# Editing a nanobody against a Niabella DUF4286 protein

The target is a DUF4286 domain-containing protein from Niabella: MKPAFIWNVTTKVAPEIHKNWLAWLKEVHIPAYLATGCFYDALVLKLLGQEEEDGFTYAVQFYARSVTDYKVFAEQHYPALHMNMMATWGADCYGFESALEVVN

The starting nanobody, numbered sequentially along its chain: EVQLVESGGGVVQPGRSLRLSCAASGFIIEFYVMHWVRQAPGKGLEWIGNIFATGLTKYNPSLKSLVTISRDDSTNTLYLQMNSLRAEDTAIYYCAREAPFTLDGELDYWGKGTLVTVSS

Structure prediction before any mutation:
């Protein structure tokens, strides 16, 4: 199903944690996002053309059916999920988040 | 055109509270990370805190108990509540927008600032 709304999380990941972060992303983080009921799927994208010595950049795009589902997530679930991510990885990853409307 | 206009500054007595406003236009504040930053006379910029698009707030640890950032999405306005003001809180207060789609947290648009003077 094509989403109406995407919550995009772009993360640069230190080389030292890369394998563990990717496993955590797939086995813990994405399932926790989906378990909120606010998102129904996620797409994991790796940014190409970067030097590996500096780290790896991934975009994780969480698919929501509506902006209303995102707002429930933001109010009710995001603080805990954000805190868990920061407690797990700290300064070894950083990035930005984007709220995106699908226009096609 | 993106614009940020701070207001609510002025002369206040020590120990009082003050709320600053930042009216945003040209973008929807709800979907951006917004910051408050201040500059005391003769000093560099000091980060106060931010509010994420989700509404989560983070603060400079040295100011955390004294300030609260909030926003009203229906009026596209950012707020800074400051309590127990002291002379060292005298500064120009700026709101700023974090640039979207960047890993370095750059602030791409700034207001002109509002002056707060804490004086007897």
């Amino acid at each position: 199903m094509k989403p109406a709304f995407i919550w995009n999380v772009t993360t640069k990941v230190a080389p030292e944690i890369h394998k563990n972060w990717l496993a955590w992303l797939k086995e813990v983080h994405i399932p926790a996002y989906l378990a909120t009921g606010c998102f129904y799927d996620a797409l994991v994208l790796k940014l190409l053309g970067q030097e590996e010595e500096d780290g790896f950049t991934y975009a994780v795009q969480f698919y929501a059916r509506s902006v209303t589902d995102y707002k429930v997530f933001a109010e009710q679930h995001y603080p805990a999920l954000h805190m868990n991510m920061m407690a797990t990885w700290g300064a070894d990853c950083y990035g930005f988040e984007s709220a995106l409307e699908v226009v096609n | 055109e993106v614009q940020l206009v701070e207001s609510g500054g002025g002369v206040v007595q020590p120990g009082r509270s003050l709320r600053l406003s930042c009216a945003a236009s040209g973008f929807i504040i709800e979907f951006y990370v917004m910051h408050w930053v201040r500059q005391a006379p003769g000093k560099g910029l000091e980060w106060i805190g931010n509010i994420f698009a989700t509404g989560l707030t983070k603060y400079n640890p040295s100011l955390k108990s004294l300030v609260t950032i909030s926003r009203d999405d229906s009026t596209n306005t950012l707020y800074l509540q400051m309590n127990s003001l002291r002379a060292e809180d005298t500064a120009i207060y700026y709101c700023a927008r974090e640039a979207p789609f960047t890993l370095d947290g750059e602030l791409d648009y700034w207001g002109k600032g509002t002056l707060v003077t804490v004086s007897s």

All structures and binding outcomes here come from predictions of the interface and its quality, and none has been tested by experiment.

## CDR2 and CDR3

Q: In round 1, what does L56I in the binder's CDR2 do?

A: Predicted affinity decreases sharply, so the starting design remains the template, the running best on which each edit is made. Binder L56 rests against Y78, P79 and H82 on a helical stretch of the target, whereas the variant cannot be placed with confidence. Isoleucine is as large and hydrophobic as leucine but branches closer to the backbone, which suggests that shape matters here.

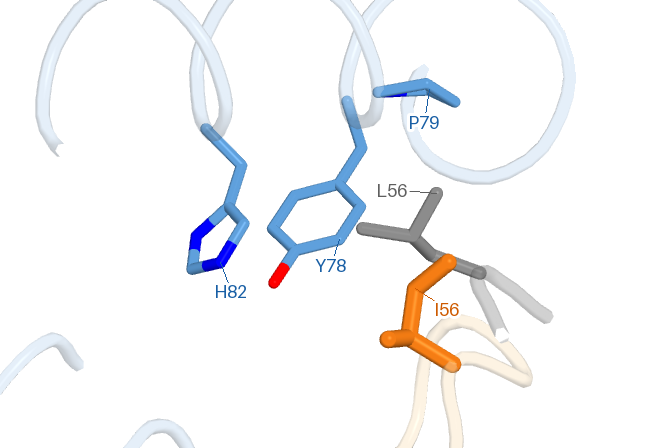
Binder edit L56I beside target Y78, P79 and H82, with the old side chain in gray, the new one in orange and target residues in blue. Here and below, any dashes link polar atoms that lie close in one sampled model; some don't hold up in repeat predictions, and the text doesn't count them.

Q: Round 2 makes F101V in CDR3. How does it fare?

A: The variant is predicted to bind far more weakly, and the template stays. Binder F101 lies across the target's strand residues F96, S98 and L100. With valine, no reliable binding arrangement emerges, perhaps because such a short side chain cannot reach that surface.

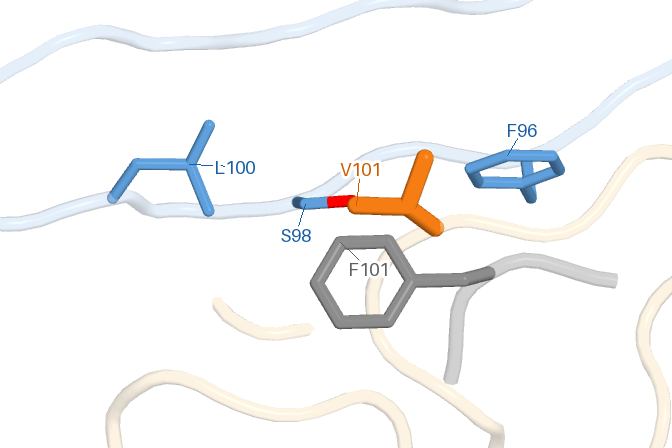
Binder edit F101V with target F96, S98 and L100.

Q: What happens with L56D in round 3?

A: The calculation strongly disfavors it, and the edit is dropped. Aspartate puts a negative charge where leucine meets the rings of target Y78, P79 and H82. The modelled complex is uncertain, but shielding a charge from water is generally costly and is a plausible cause.

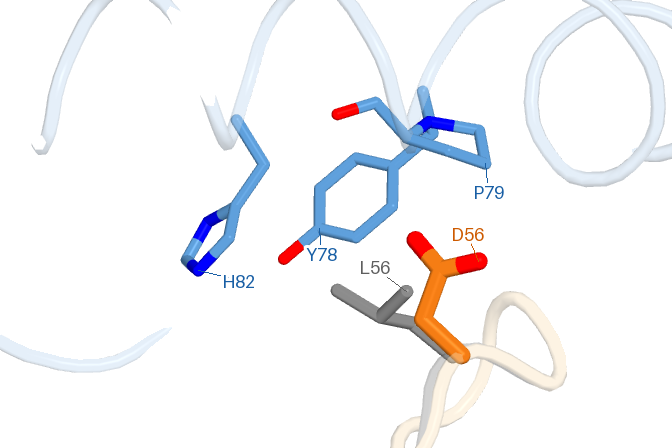
Binder edit L56D, laid onto the template's pose, with target Y78, P79 and H82.

Q: How does L103I, in CDR3, compare in round 4?

A: It is predicted to weaken binding greatly, so leucine stays. Binder L103 touches target K12, G95 and F96, and the variant has no dependable fit to compare with it. Moving the branch toward the backbone may spoil the fit against these strands or change the loop's shape.

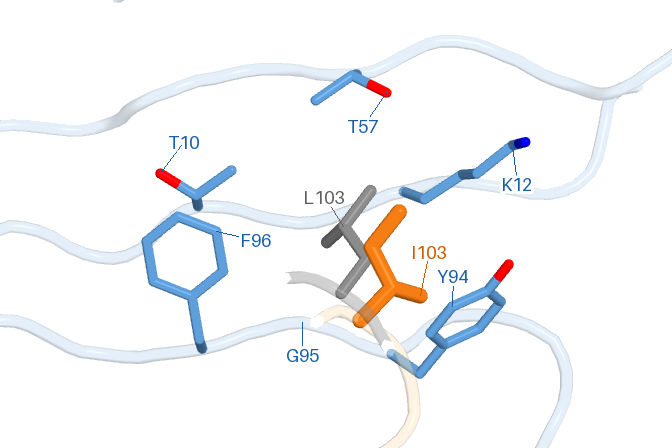
Binder edit L103I, laid onto the template's pose, with target T10, K12, T57, Y94, G95 and F96.

Q: Round 5 tries F101M. What is the result?

A: Predicted affinity increases, and F101M enters the template. Phenylalanine contacts target F96, S98 and L100, while methionine keeps only F96, so the contacts alone do not explain the gain. One possibility is that a long, flexible side chain settles against the strand more easily than a rigid ring, while offering reach that valine lacks.

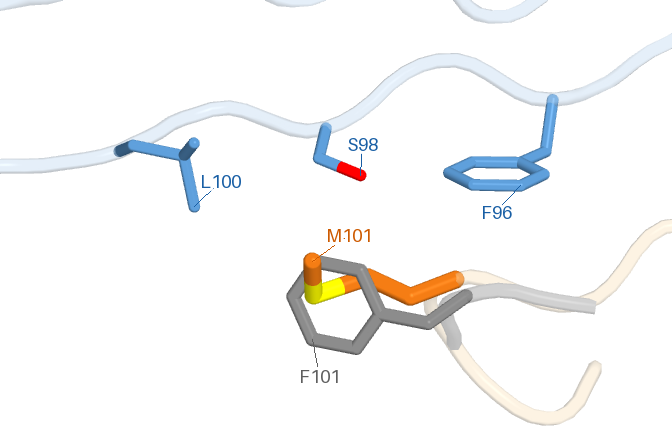
Binder edit F101M with target F96, S98 and L100.

Q: What do L56I/M101V do together in round 6?

A: The pair is predicted to bind much more weakly than the new template and is set aside. In the template, binder L56 meets target Y78, P79 and H82, and binder M101 meets target F96. The variant's placement is unreliable, as it is when either isoleucine or valine is introduced alone at these positions.

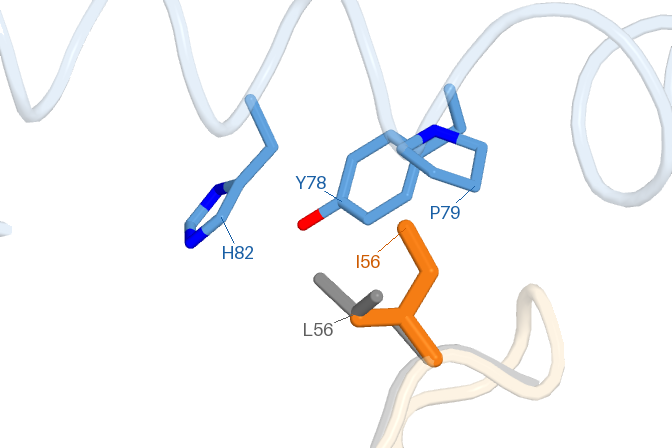
The L56I edit of this pair, laid onto the template's pose, with target Y78, P79 and H82.

## CDR1 and the middle of CDR3

Q: Round 7 brings F31Y in CDR1. What does an added hydroxyl do?

A: Predicted affinity falls steeply, and the template keeps phenylalanine. Binder F31 sits against the small, nonpolar A99 of the target. The tyrosine variant yields no trustworthy complex, so it is only an inference that the hydroxyl lacks room or a hydrogen-bond partner.

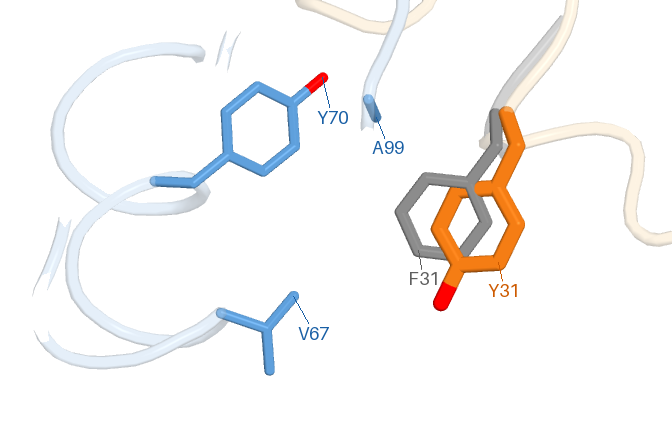
Binder edit F31Y, laid onto the template's pose, with target V67, Y70 and A99.

Q: How does T102V/L103F in CDR3 do in round 8?

A: This variant is predicted to bind more tightly, and both edits are carried forward. Binder position 102 only grazes target F96, as either threonine or valine. At 103, leucine contacts target K12, Y94, G95 and F96 in the outgoing template, and phenylalanine keeps these while also reaching T10 and T57. A broad, flat ring covering more of the strands is a likely explanation, although the two edits are not tested separately.

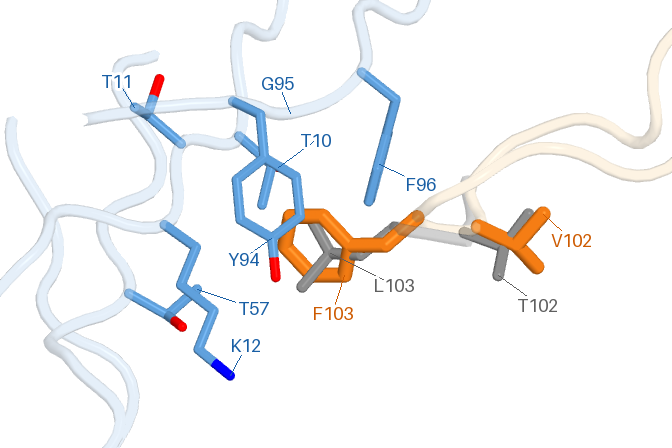
Binder edits T102V/L103F with target T10, T11, K12, T57, Y94, G95 and F96.

## Binder position 52 and the neighbouring loops

Q: Round 9 changes adjacent CDR2 residues with F52Y/A53D. What follows?

A: The calculation disfavors the pair by a wide margin, and neither edit is kept. Binder F52 leans on target Y78 and H82, while binder A53 just brushes target Y70. The variant cannot be positioned reliably. A new hydroxyl and a new charge may both sit poorly among these rings, but their effects cannot be told apart.

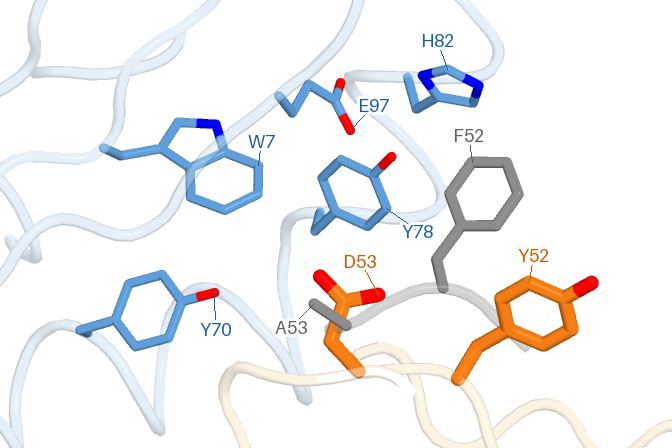
Binder edits F52Y/A53D with target W7, Y70, Y78, H82 and E97.

Q: What about M101V/V102G in round 10?

A: These edits are predicted to weaken binding severely, leaving the template as it is. Binder M101 rests on target F96 and V102 skims it, but the variant's contacts are too uncertain to read. Valine at 101 may again be too short, and glycine could also loosen the loop.

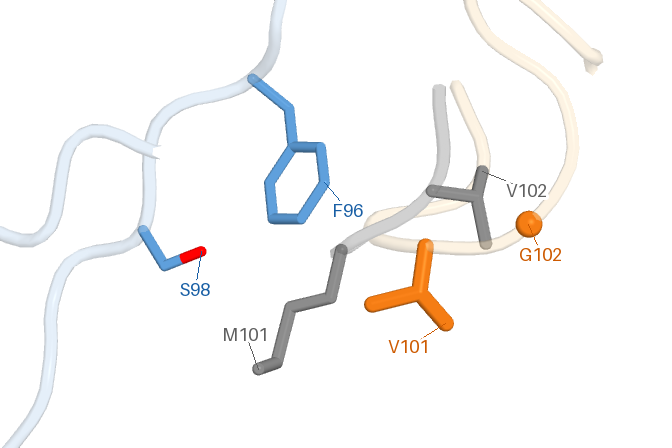
Binder edits M101V/V102G, laid onto the template's pose, with target F96 and S98.

Q: Round 11 edits CDR1 and CDR2 with I28S/F52M. Which way does it go?

A: The pair is predicted to strengthen binding, and both edits join the template. Binder position 28 has no consistent contact with the target before or after. At 52, methionine keeps target Y78 and gives up H82, and elsewhere binder M101 loses its contact with target F96.

These contacts do not account for the improvement. Methionine may adapt better to the helix, or serine may suit CDR1 better, but neither edit can take the credit alone.

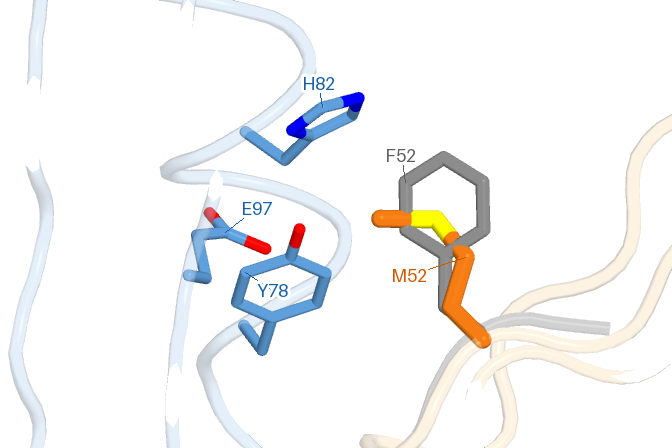
The F52M edit of this pair with target Y78, H82 and E97.

Q: In round 12, what comes of F31L/M52F?

A: Predicted affinity decreases greatly, and the template is unchanged. Binder F31 now touches target V67 as well as A99, and binder M52 lies against target Y78. The variant has no convincing placement. Since earlier templates accommodate F52, suspicion falls on losing the ring at 31, though F31L is not tested alone.

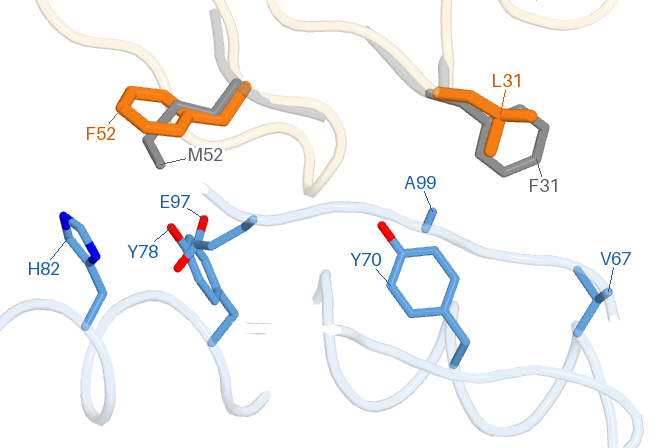
Binder edits F31L/M52F with target V67, Y70, Y78, H82, E97 and A99.

Q: Round 13 makes V102S/F103L in CDR3. How does it compare?

A: It is predicted to bind far more weakly and is not retained. Binder V102 has only a glancing contact with target F96, whereas F103 spreads over target T10, K12, T57, Y94, G95 and F96. The variant gives no clear binding mode. Leucine probably covers less of that patch, and a polar serine next door may add to the cost.

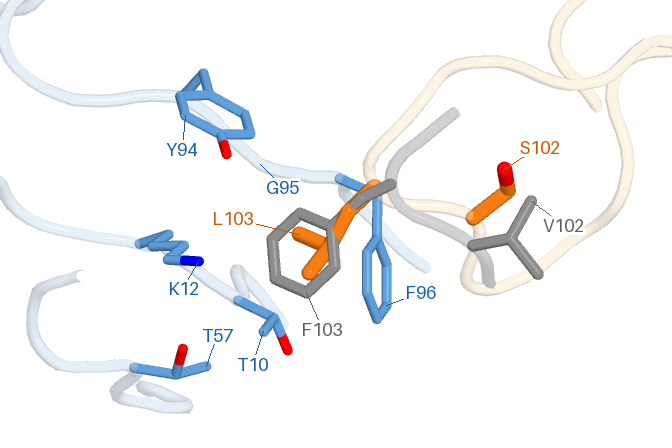
Binder edits V102S/F103L with target T10, K12, T57, Y94, G95 and F96.

Q: What is the effect of M52Y/K58Y, both in CDR2, in round 14?

A: The pair is heavily disfavored by the calculation and is discarded. In the template, binder M52 contacts target Y78, while binder K58 has no lasting contact. The variant's position on the target is uncertain. Both variants with tyrosine at 52 fare badly, hinting that it fits poorly beside the helix, but each carries a second edit.

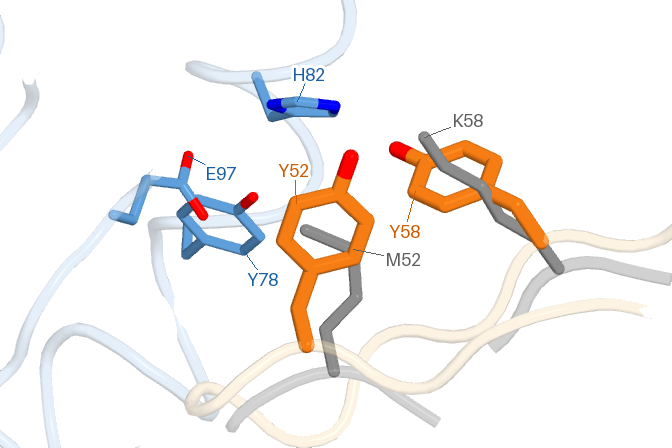
Binder edits M52Y/K58Y with target Y78, H82 and E97.

## The surfaces around target Y78, F96 and W7

Q: Round 15 introduces L56S. What does a small polar residue do here?

A: Predicted affinity drops sharply, so L56 stays. Serine still touches target Y78 but loses leucine's contacts with P79 and H82. Taken with the isoleucine and aspartate results, this suggests that the helical patch favors leucine's particular combination of reach, shape and nonpolar surface.

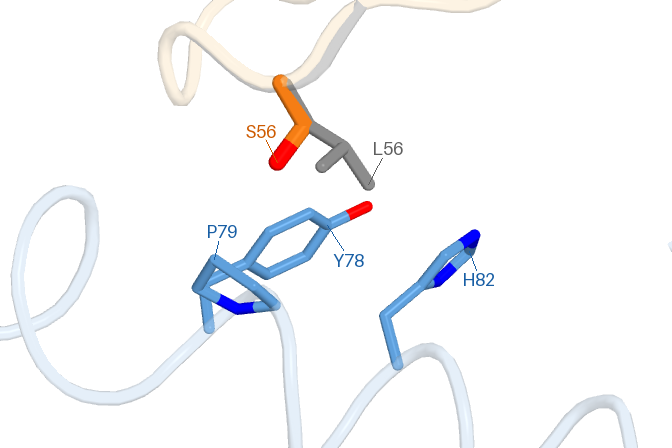
Binder edit L56S with target Y78, P79 and H82.

Q: How does F103Y fare in round 16?

A: It is predicted to weaken binding greatly, and F103 remains. Tyrosine keeps the contacts with target T10, K12, Y94, G95 and F96 but loses T57, while binder M101 regains target F96. That is a modest rearrangement for so large an effect. The hydroxyl may shift the ring or end up shielded from water without a partner.

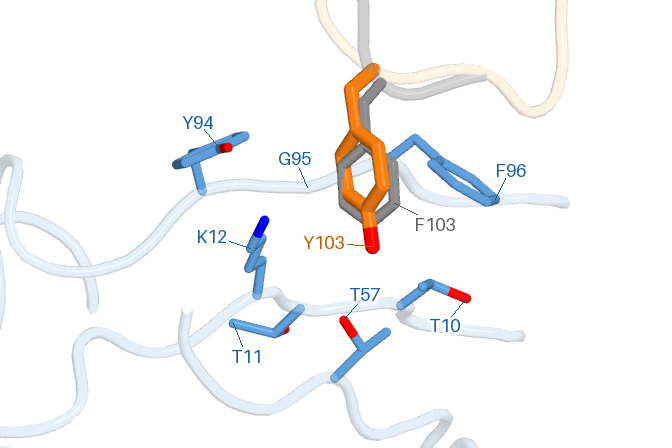
Binder edit F103Y with target T10, T11, K12, T57, Y94, G95 and F96.

Q: What does M101N/F103L give in round 17?

A: The variant is predicted to bind more weakly, and the template holds. At binder position 101, methionine's contact with target L100 gives way to an asparagine that touches F96 and hydrogen-bonds to S98. Leucine at 103 retains only target K12 and F96, and binder F31 loses target V67. The new hydrogen bond apparently does not make up for the lost packing.

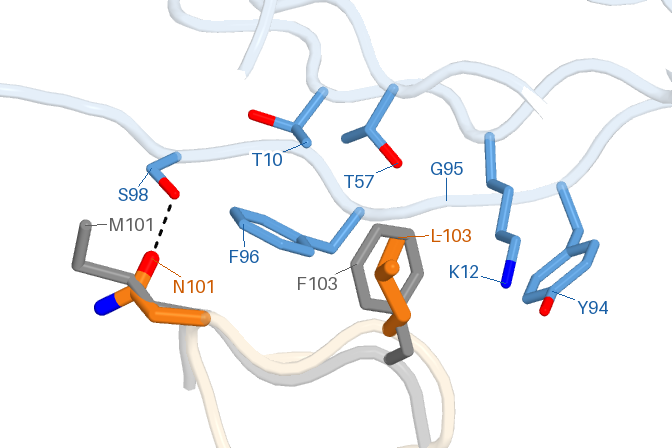
Binder edits M101N/F103L with target T10, K12, T57, Y94, G95, F96 and S98.

Q: Round 18 places A53R in CDR2. What happens?

A: Predicted affinity decreases, so alanine is kept. Binder A53 scarcely reaches target Y70, whereas arginine lies against target W7 and hydrogen-bonds to the backbone of E97. Binder M101 also regains target F96. The added contacts do not explain the decline, though confining a long, charged side chain may cost more than they return.

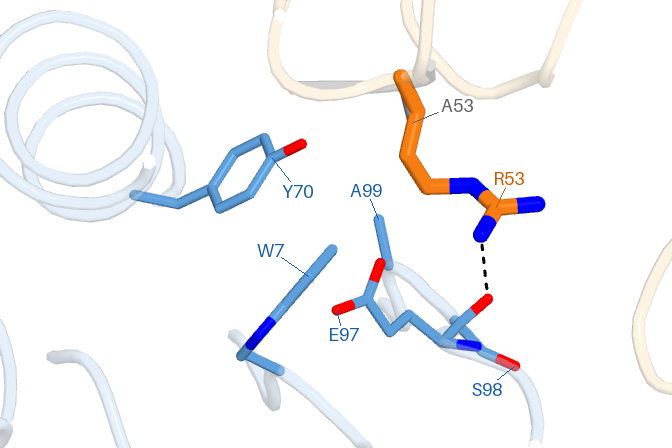
Binder edit A53R with target W7, Y70, E97, S98 and A99.

## The whole interface

The best design overall is the template from round 11, which carries I28S/F52M/F101M/T102V/L103F. It is predicted to bind far more tightly than the starting nanobody, and its interface is modelled with confidence.

Its sequence: EVQLVESGGGVVQPGRSLRLSCAASGFSIEFYVMHWVRQAPGKGLEWIGNIMATGLTKYNPSLKSLVTISRDDSTNTLYLQMNSLRAEDTAIYYCAREAPMVFDGELDYWGKGTLVTVSS

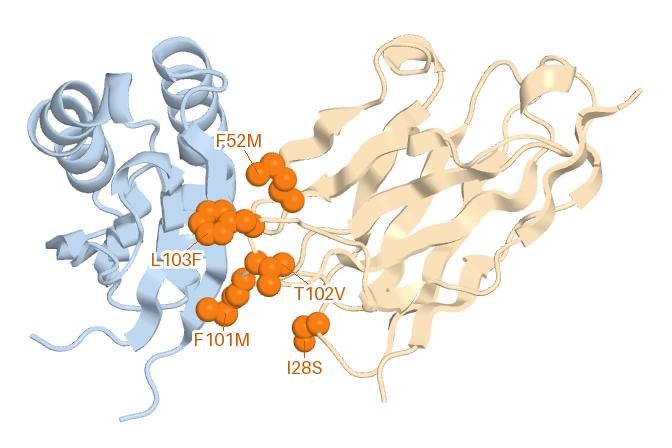
The final complex, with the target in pale blue, the binder in pale orange and the side chains that differ from the start as orange spheres.

The predictions favor a largely nonpolar binder surface spanning the target's strands and helices. On the strands, they favor phenylalanine at binder position 103, covering target T10, K12, T57 and Y94 through F96, and a flexible methionine at 101, beside target L100. On the helical side, they favor leucine at 56 against target Y78, P79 and H82, with methionine at 52 also meeting Y78. The evidence for M52 is shared with S28, just as the gain with F103 is shared with V102.

In CDR1, the favored residue at 31 is phenylalanine, bridging target V67 and A99. Binder E30 forms a salt bridge with target K71, and binder T54 nestles against target W7, A74 and Y78, but no alternatives to either are tested.

The predictions argue against tyrosine at binder positions 31 and 103, and possibly 52. They also disfavor side chains that branch next to the backbone at 56, 101 and 103, short polar residues at 56, and arginine at 53. Extra contacts or a new hydrogen bond do not ensure higher predicted affinity here, and the calculation mostly favors hydrophobic side chains whose shape suits each patch.